# Side-chain replacements in a nanobody against a phosphopantetheine-binding protein

The target was a phosphopantetheine-binding protein from Alteromonadaceae.

Target sequence: MERQKTFERLVQALGDAMNLPDVEISENTKLVDDLEADSVDFATILMELEEVFEIEIPDNTGEKISDATLGQITDFILKLKHEA

Starting nanobody, numbered sequentially along the chain: QVQLVEYGGGSVQAGGYLRLSCVASGSVSSIFFMGWYRQAPGKERELVASISRRGATLYADSVKGRFTISRDNAKNTVYLQMNSLKPEDTAVYYCAAPSRGRDGAEYWGQGTQVTVSS

Predicted complex (target, then binder):
């Protein structure tokens, strides 16, 4: 299923872009609160997502995703892929 | 390059348990996740569980509460403890590690058969 595979790929990209803490990841996992992303991580994450998913991410997306769950980020990625 | 070797597959009755292990060798410092995928005949290969270097885990919904992934970094080995096995868990189980960053090259083991009889 496209959504599940996108979520799995997102988790791989996060692991490549940042040093993930010892937590069990789910769609309800929050990028900042649970995975401890900081402002440097956001820049690296967004660049990795653009490359991996071949999408253009708006400049102010870091602020938008700071409270987001991985499920919400997955949905955001899918929206961008389908609007490109 | 990375080589992955699976151990521990076999046949058990429903309700039983198995423990799989996957030993990584070669350029292991480039691996951020290691995990298990499975493929039943006529079905797509699916993620079962994966674990990062520091222990972040991801499980398929179908195995949550029954399977536990763990890692021994000193041995570059990942384990999958499979409890409460069901016939639908029957598949070839592959150890896998994605390569850095790109959708493309991935490292895969040769697979080990798990068969669960009712």
């Amino acid at each position: 299923m496209e959504r599940q595979k996108t979520f799995e790929r997102l988790v791989q990209a996060l692991g490549d872009a940042m040093n993930l803490p010892d937590v069990e990841i789910s769609e309800n996992t929050k990028l900042v609160d649970d995975l401890e992303a900081d402002s440097v991580d956001f820049a690296t994450i967004l660049m990795e997502l653009e490359e991996v998913f071949e999408i253009e991410i708006p400049d102010n997306t870091g602020e938008k995703i700071s409270d987001a769950t991985l499920g919400q980020i997955t949905d955001f990625i899918l929206k961008l892929k389908h609007e490109a | 390059q990375v080589q992955l070797v699976e151990y521990g597959g076999g046949s058990v009755q429903a309700g039983g348990y198995l423990r799989l292990s996957c030993v990584a060798s070669g350029s292991v410092s480039s691996i951020f996740f290691m995990g298990w995928y499975r493929q039943a005949p006529g079905k797509e290969r699916e993620l079962v569980a994966s674990i990062s270097r520091r222990g972040a885990t991801l499980y398929a919904d179908s195995v949550k509460g029954r399977f536990t992934i763990s890692r021994d970094n000193a041995k570059n080995t990942v384990y999958l403890q499979m409890n409460s096995l069901k016939p639908e868990d029957t598949a070839v189980y592959y150890c896998a590690a994605p390569s850095r960053g790109r959708d493309g090259a991935e490292y895969w083991g040769q697979g080990t058969q798990v068969t669960v009889s009712s």

All structures and binding outcomes here came from computation, and none was measured.

## Round 1: Phe32Arg, Ala56Ser, Thr57Pro

In the binder's CDR1, Phe32 rested against target Gly15 and Asp16. In CDR2, Ala56 touched target Leu20 and Ile25, and Thr57 formed backbone-to-backbone hydrogen bonds with target Val23 and Ile25.

The variant scored below the starting design and had no reliable pose. Proline lacks a backbone NH, so it may have disrupted that pairing, though its effect was not isolated.

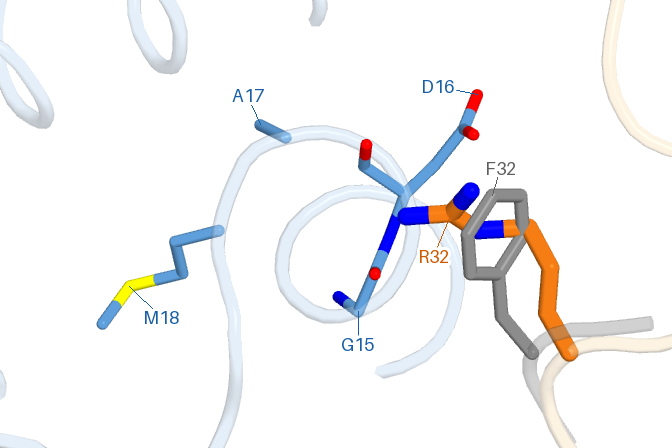
Phe32Arg laid onto the earlier pose, with the old side chain gray, the new one orange and target Gly15 to Met18 blue. Here and below, any dashes link polar atoms that lie close in one sampled model; the text follows the consensus of the predictions, so the two can differ.

## Round 2: Ala56Gly, Pro98Glu, Ala105Pro

Binder Ala56 lay against target Leu20 and Ile25. In CDR3, Pro98 touched target Gln12, while Ala105 had no consistent partner.

Computed binding went down relative to the start, and the variant's placement was uncertain. Losing the alanine methyl or bringing a carboxylate toward an acidic helix could have contributed.

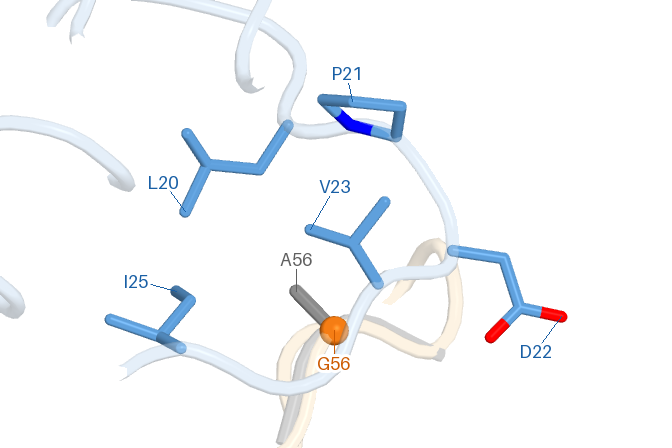
Ala56Gly laid onto the earlier pose near target Leu20, Pro21 and Ile25.

## Round 3: Phe32Tyr, Pro98Thr, Gly101Glu

Binder Phe32 covered target Gly15 and Asp16, Pro98 met target Gln12, and the Gly101 backbone hydrogen-bonded to target Arg9.

The replacements were predicted to be tolerated, scoring about level with the start, which was retained. Tyr32 kept only the Gly15 contact, Thr98 grazed Gln12, and Glu101 had no stable partner. New hydrogen bonds from binder Arg100 to the backbone of target Gly15 and Met18 may have offset these losses.

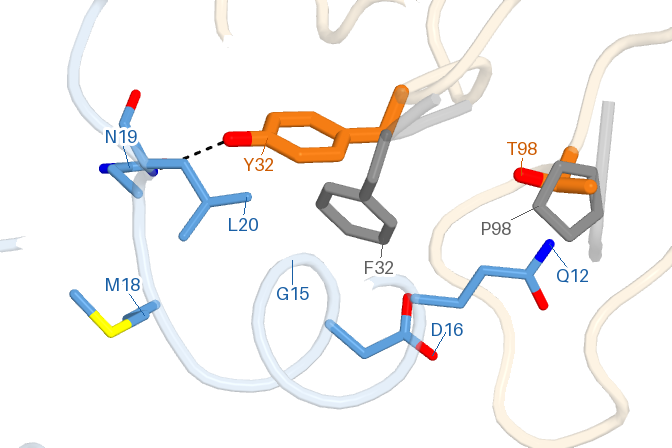
Phe32Tyr and Pro98Thr beside target Gln12, Gly15 and Asp16.

## Round 4: Phe32Gln, Arg100His, Ala105Pro

Binder Phe32 sat on target Gly15 and Asp16, Arg100 formed a salt bridge with that aspartate, and Ala105 made no lasting contact.

The modelled interface improved greatly, and this became the best design so far. Gln32 touched Gly15 and hydrogen-bonded to its backbone. His100 lay against Asp16 and hydrogen-bonded to target Glu48, while Pro105 remained unengaged. An amide probably suited the exposed backbone better than a phenyl ring, and proline may have stiffened CDR3, but the contributions could not be separated.

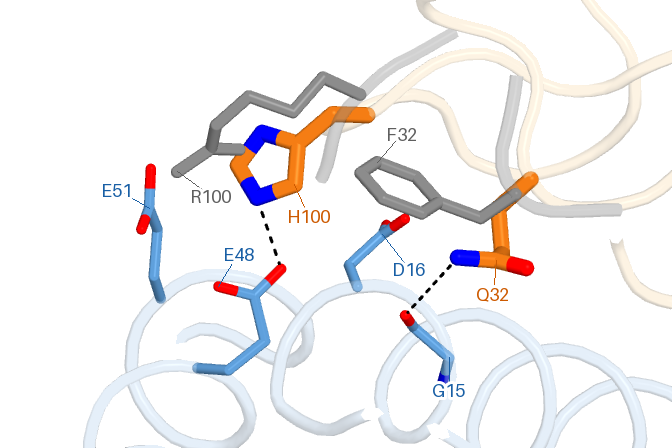
Arg100His and Phe32Gln with target Gly15, Asp16, Glu48 and Glu51.

## Round 5: Phe33Leu, Ser99Ile, Asp103Glu

Binder Phe33, in CDR1, contacted target Val11, Gln12 and Leu20. In CDR3, the Ser99 backbone hydrogen-bonded to target Gln12, and Asp103 brushed target Arg9.

This variant was predicted to bind much more tightly than the round 4 design, and all three replacements were carried forward. Leu33 and Ile99 both leaned on Gln12, while Glu103 had no steady partner. Hydrogen bonds appeared from binder Tyr37 to target Gln12 and from binder Ser52 to the target Leu20 backbone. Binder Gln32 switched its hydrogen bond from target Gly15 to Asn19, and binder Pro98 lost contact with Gln12. The smaller leucine may have let neighbouring polar groups reach the target.

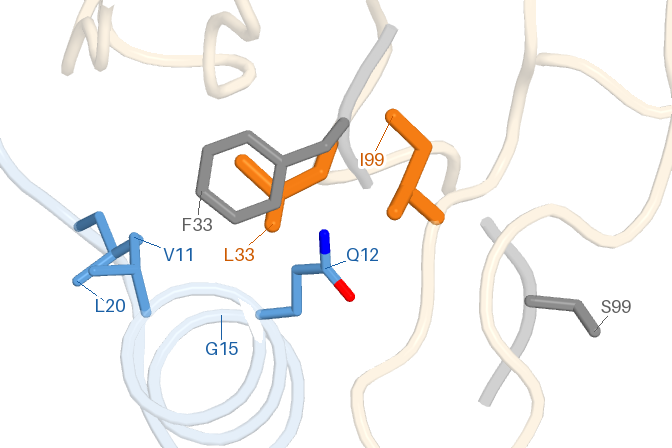
Phe33Leu and Ser99Ile with target Val11, Gln12, Gly15 and Leu20.

## Round 6: Gly55Asp, Leu58Asn, Tyr59Phe

In CDR2, Gly55 skimmed target Pro21, Asp22 and Val23. Binder Leu58 nestled among target Phe7, Glu8, Val11 and Ile25, and Tyr59 touched target Glu24.

Computed binding fell far below the best design so far, with no dependable pose. Asparagine probably suited the largely hydrophobic patch poorly, and target Asp22 may have repelled the new aspartate.

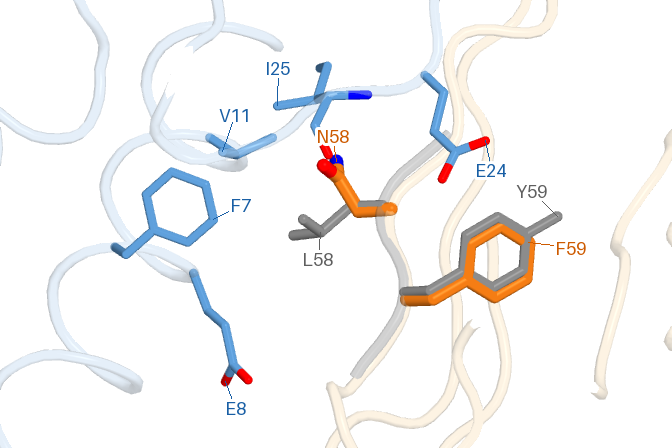
Leu58Asn and Tyr59Phe laid onto the earlier pose near target Phe7, Val11, Glu24 and Ile25.

## Round 7: Ala56Glu, Thr57Lys, Ile99Val

Binder Ala56 touched target Leu20 and paired backbones with target Pro21, as Thr57 did with target Val23 and Ile25. Binder Ile99 rested on target Gln12.

The set was predicted to be severely damaging, and no clear binding mode emerged. Long, charged side chains may have been hard to fit where the two backbones ran close together.

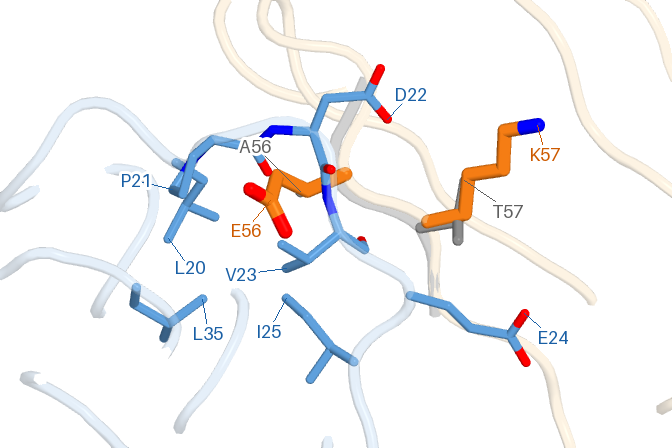
Ala56Glu and Thr57Lys laid onto the earlier pose along target Leu20 to Ile25.

## Round 8: Gly55Asn, Gly101Gln, Arg102His

Binder Gly55 lightly touched target Pro21 to Val23. In CDR3, the Gly101 backbone hydrogen-bonded to target Arg9 and Asp16, and Arg102 made a salt bridge with target Glu51.

The variant scored far below the best design so far and could not be placed reliably. Histidine, shorter and mostly neutral, was probably a poor substitute in the salt bridge, although either glycine replacement could also have mattered.

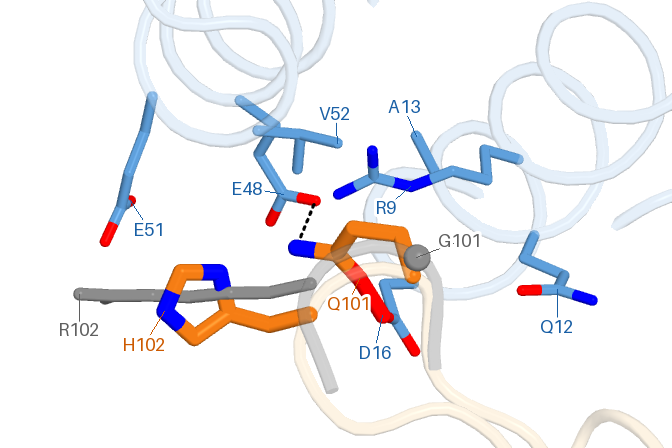
Gly101Gln and Arg102His with target Arg9, Asp16 and Glu51.

## Round 9: Val28Ile, Leu33Phe, Ala56Gly

In CDR1, Val28 had no regular contact and Leu33 touched target Gln12. Binder Ala56 met target Leu20 and the Pro21 backbone.

The modelled interface deteriorated sharply. Phe33 spread across target Val11, Gln12, Gly15 and Leu20, while Gly56 kept the backbone bond but lost Leu20. Binder Gln32 lost its hydrogen bond to target Asn19, and binder Arg54 left target Pro21. The ring may have displaced its neighbours, though the missing methyl was another possible cause.

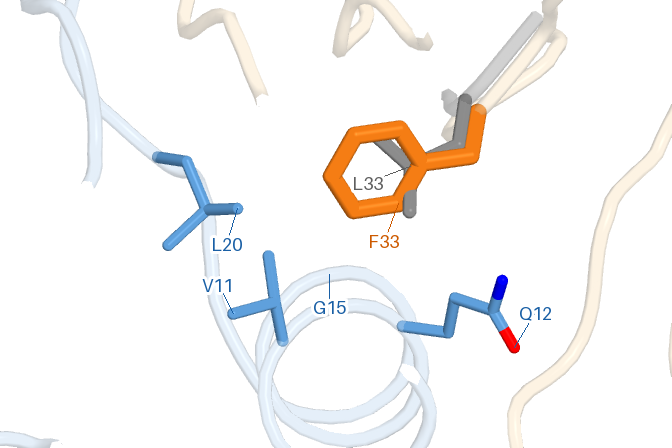
Leu33Phe against target Val11, Gln12, Gly15 and Leu20.

## Round 10: Leu58Tyr

Binder Leu58 occupied the patch formed by target Phe7, Glu8, Val11 and Ile25.

With tyrosine there, the nanobody was predicted to bind far more weakly, and its pose was unresolved. This isolated replacement suggested that the patch suited leucine's shape and could not readily accept a longer, rigid ring with a polar tip.

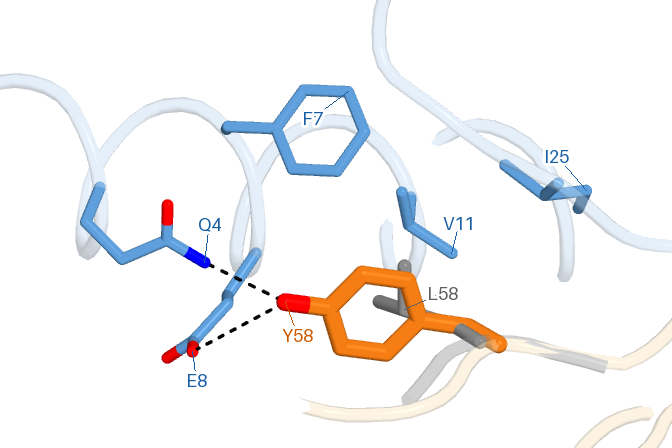
Leu58Tyr beside target Phe7, Glu8, Val11 and Ile25.

## Round 11: Leu33Tyr

Binder Leu33 lay against Gln12 on the target helix.

Computed binding went down steeply. Tyr33 touched target Gln12 and Gly15 and hydrogen-bonded to the backbone of Val11 and Gly15. However, binder Gln32, Tyr37 and Ser52 lost the hydrogen bonds gained in round 5. The ring apparently made its own contacts at the expense of a more valuable surrounding network.

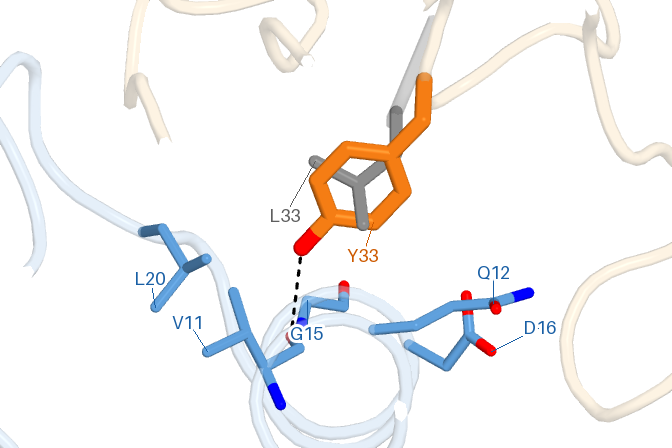
Leu33Tyr with target Val11, Gln12 and Gly15.

## Round 12: Gln32Arg, Ser52Tyr, Thr57Ser

Binder Gln32 touched target Gly15 and hydrogen-bonded to Asn19. In CDR2, Ser52 sat against target Leu20 and bonded to its backbone, while Thr57 paired with target Val23 and Ile25.

These replacements were predicted to be highly damaging, leaving no trustworthy pose. Tyrosine may have been too bulky for the serine's place, and arginine may have disturbed the Asn19 contact.

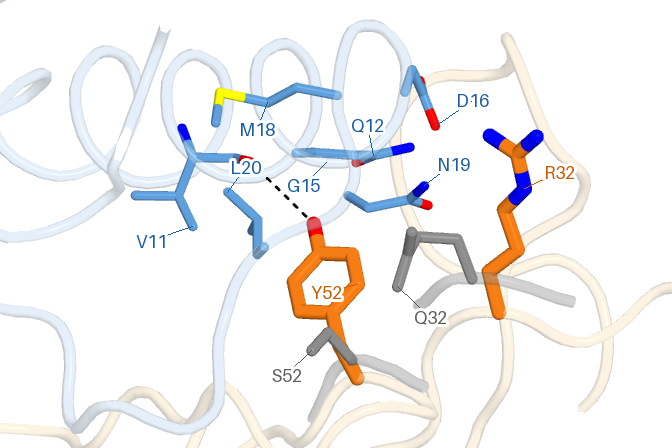
Ser52Tyr and Gln32Arg near target Gly15, Asn19 and Leu20.

## Round 13: Leu33Arg, Leu58Ile, Arg102Lys

Binder Leu33 touched target Gln12, Leu58 filled the patch around target Phe7, and Arg102 paired its charge with target Glu51.

The result scored far below the best design so far, with no credible pose to explain why. Placing a long, charged side chain at position 33 was the most drastic change, but the two conservative replacements could not be cleared.

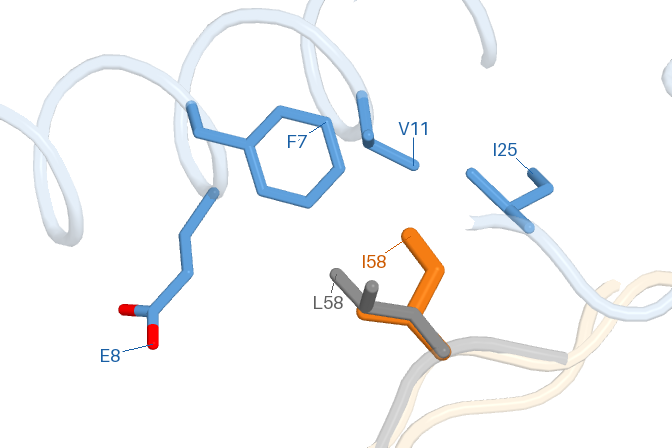
Leu58Ile laid onto the earlier pose near target Phe7, Glu8, Val11 and Ile25.

## Round 14: Gly55Lys, Thr57Val, Gly101Asn

Binder Gly55 grazed target Pro21 to Val23. Backbone hydrogen bonds linked binder Thr57 to target Val23 and Ile25, and binder Gly101 to target Arg9 and Asp16.

Computed binding dropped heavily, although those contacts survived. Val57 added contact with target Glu24, and Asn101 reached target Gln12, Ala13 and Val52 and hydrogen-bonded to Glu48. Binder Arg54 gained a bond to the target Asn19 backbone, while binder Ser52 lost its packing against target Leu20. The contacts did not explain so large a decline.

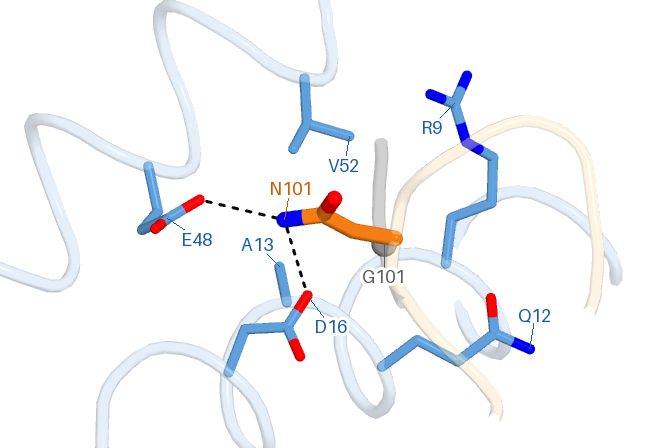
Gly101Asn among target Arg9, Asp16, Glu48 and Val52.

## Round 15: Arg54Gln

In CDR2, Arg54 lay against target Asn19 and Pro21 without forming a salt bridge.

Glutamine was predicted to be advantageous, and this variant succeeded the round 5 design as the best so far. Gln54 kept those contacts and hydrogen-bonded to target Asn19 and the Leu20 backbone, while binder Gln32 gave up its bond to Asn19. A shorter, neutral amide, able to donate and accept hydrogen bonds, probably matched this loop better.

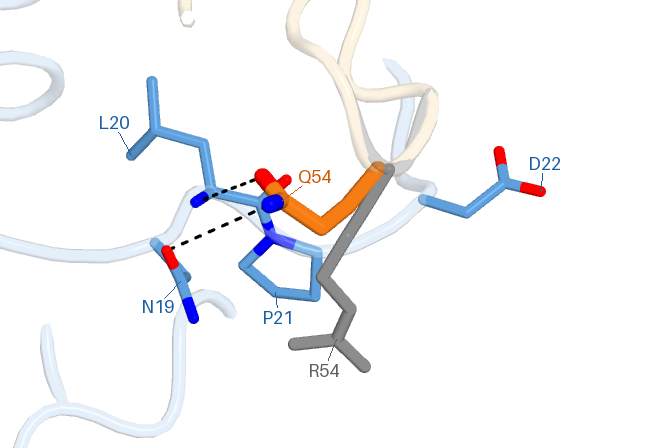
Arg54Gln beside target Asn19, Leu20 and Pro21.

## Round 16: Gln54Ser, Ala56Val, Tyr59Phe

Binder Gln54 engaged target Asn19 to Pro21, Ala56 touched target Leu20, and Tyr59 rested on target Glu24.

Compared with the round 15 design, the variant was predicted to bind much more weakly and had no well-defined pose. Serine may have been too short to reproduce glutamine's hydrogen bonds, and branched valine may have crowded the loop.

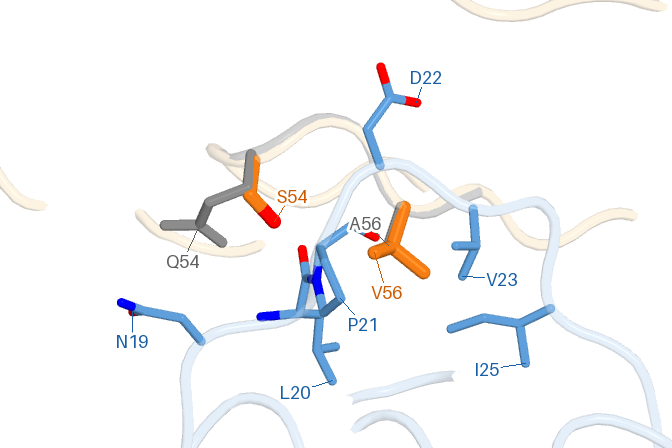
Gln54Ser and Ala56Val laid onto the earlier pose near target Asn19, Leu20 and Pro21.

## Round 17: Gln54Trp

Binder Gln54 hydrogen-bonded to target Asn19 and the Leu20 backbone, and also touched Pro21.

Tryptophan alone sent computed binding far down, and the complex could not be modelled with confidence. The bulky indole probably could neither fit against the loop nor reproduce the amide's hydrogen bonding.

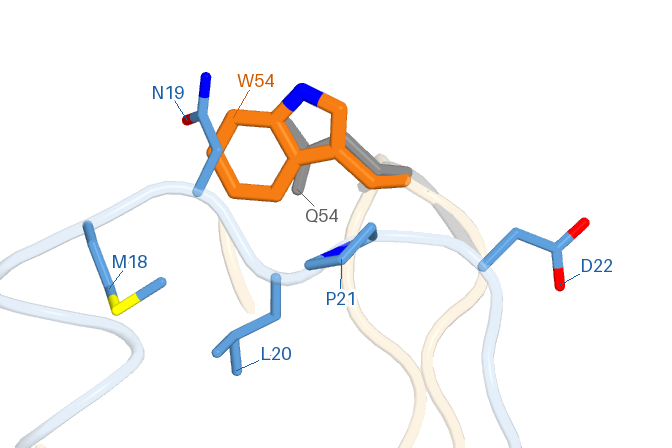
Gln54Trp laid onto the earlier pose beside target Met18 to Asp22.

## Round 18: Ile99Thr

In CDR3, Ile99 leaned on target Gln12.

The modelled interface deteriorated greatly. Thr99 only brushed target Asp16, binder His100 lost its hydrogen bond and packing with that residue, and binder Leu58 lost target Glu8. Binder Ala56 regained a backbone bond to target Pro21. Isoleucine's larger nonpolar side chain may have held CDR3 in position against the helix.

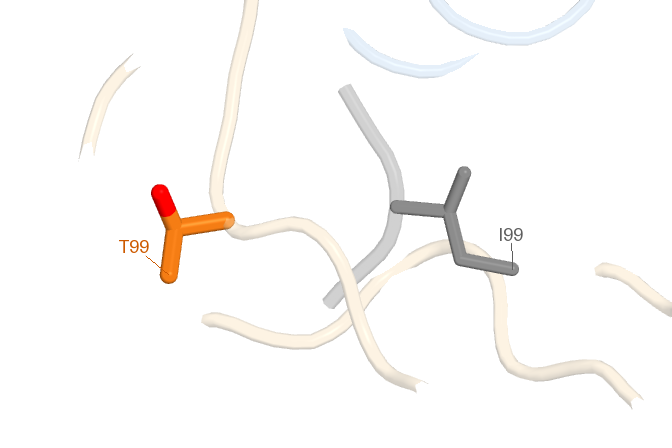
Ile99Thr with the old binder laid onto the new pose and no target residue close enough to draw.

## Round 19: Thr57Asn, Tyr59Arg, Gly101Ser

Binder Thr57 paired with target Val23 and Ile25, Tyr59 touched target Glu24, and the Gly101 backbone bonded to target Arg9 and Asp16.

The variant scored below the best design so far. The backbone bonds persisted, Asn57 touched Glu24, and Arg59 formed a salt bridge with it. Ser101 reached target Gln12, Ala13 and Val52 and hydrogen-bonded to Asp16 and Glu48. Binder Tyr37 lost its bond to Gln12, which may have mattered, but the contacts gave no clear explanation.

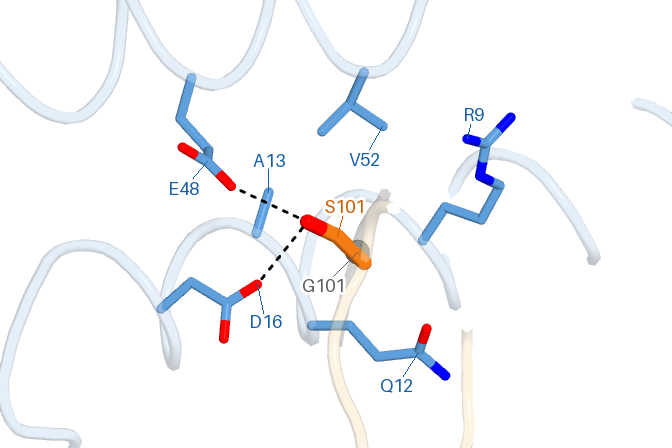
Gly101Ser among target Arg9, Gln12, Asp16 and Glu48.

## The resulting design and what the predictions favored

The round 15 design was the best overall, scoring far above the start with a confidently predicted interface. It carried Phe32Gln, Phe33Leu, Arg54Gln, Ser99Ile, Arg100His, Asp103Glu and Ala105Pro.

Final sequence: QVQLVEYGGGSVQAGGYLRLSCVASGSVSSIQLMGWYRQAPGKERELVASISRQGATLYADSVKGRFTISRDNAKNTVYLQMNSLKPEDTAVYYCAAPIHGREGPEYWGQGTQVTVSS

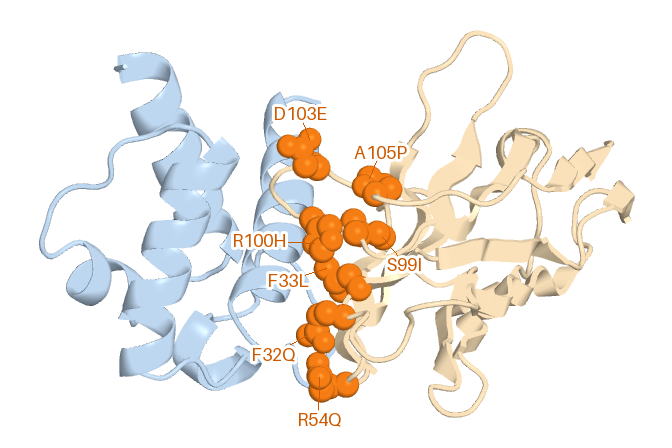
The final complex, with the target pale blue, the binder pale orange and side chains that differ from the start as orange spheres.

Along the target helix, the predictions favored medium-sized aliphatic side chains: binder Leu33 and Ile99 against target Gln12, and binder Leu58 on the patch around target Phe7 and Val11. At the target's Asn19 to Pro21 loop, they favored a neutral amide at binder position 54. Single replacements supported each of these choices.

Other preferences rested on contacts and grouped replacements. In CDR2, the models favored small Ser52 and Ala56 beside target Leu20, glycine at 55, and backbone pairing at 57. They also favored polar Gln32 and His100 near target Gly15 and Asp16, glycine at 101, and Arg102 opposite target Glu51. Framework Tyr37, Glu44 and Leu47, never replaced, met target Gln12, Lys5 and Glu8 respectively.

The predictions argued against aromatic rings at binder positions 33, 54 and 58, and against a small polar residue at 99. They also gave reason to distrust added contacts as a guide, since several variants in which a new side chain touched more of the target were predicted to bind more weakly.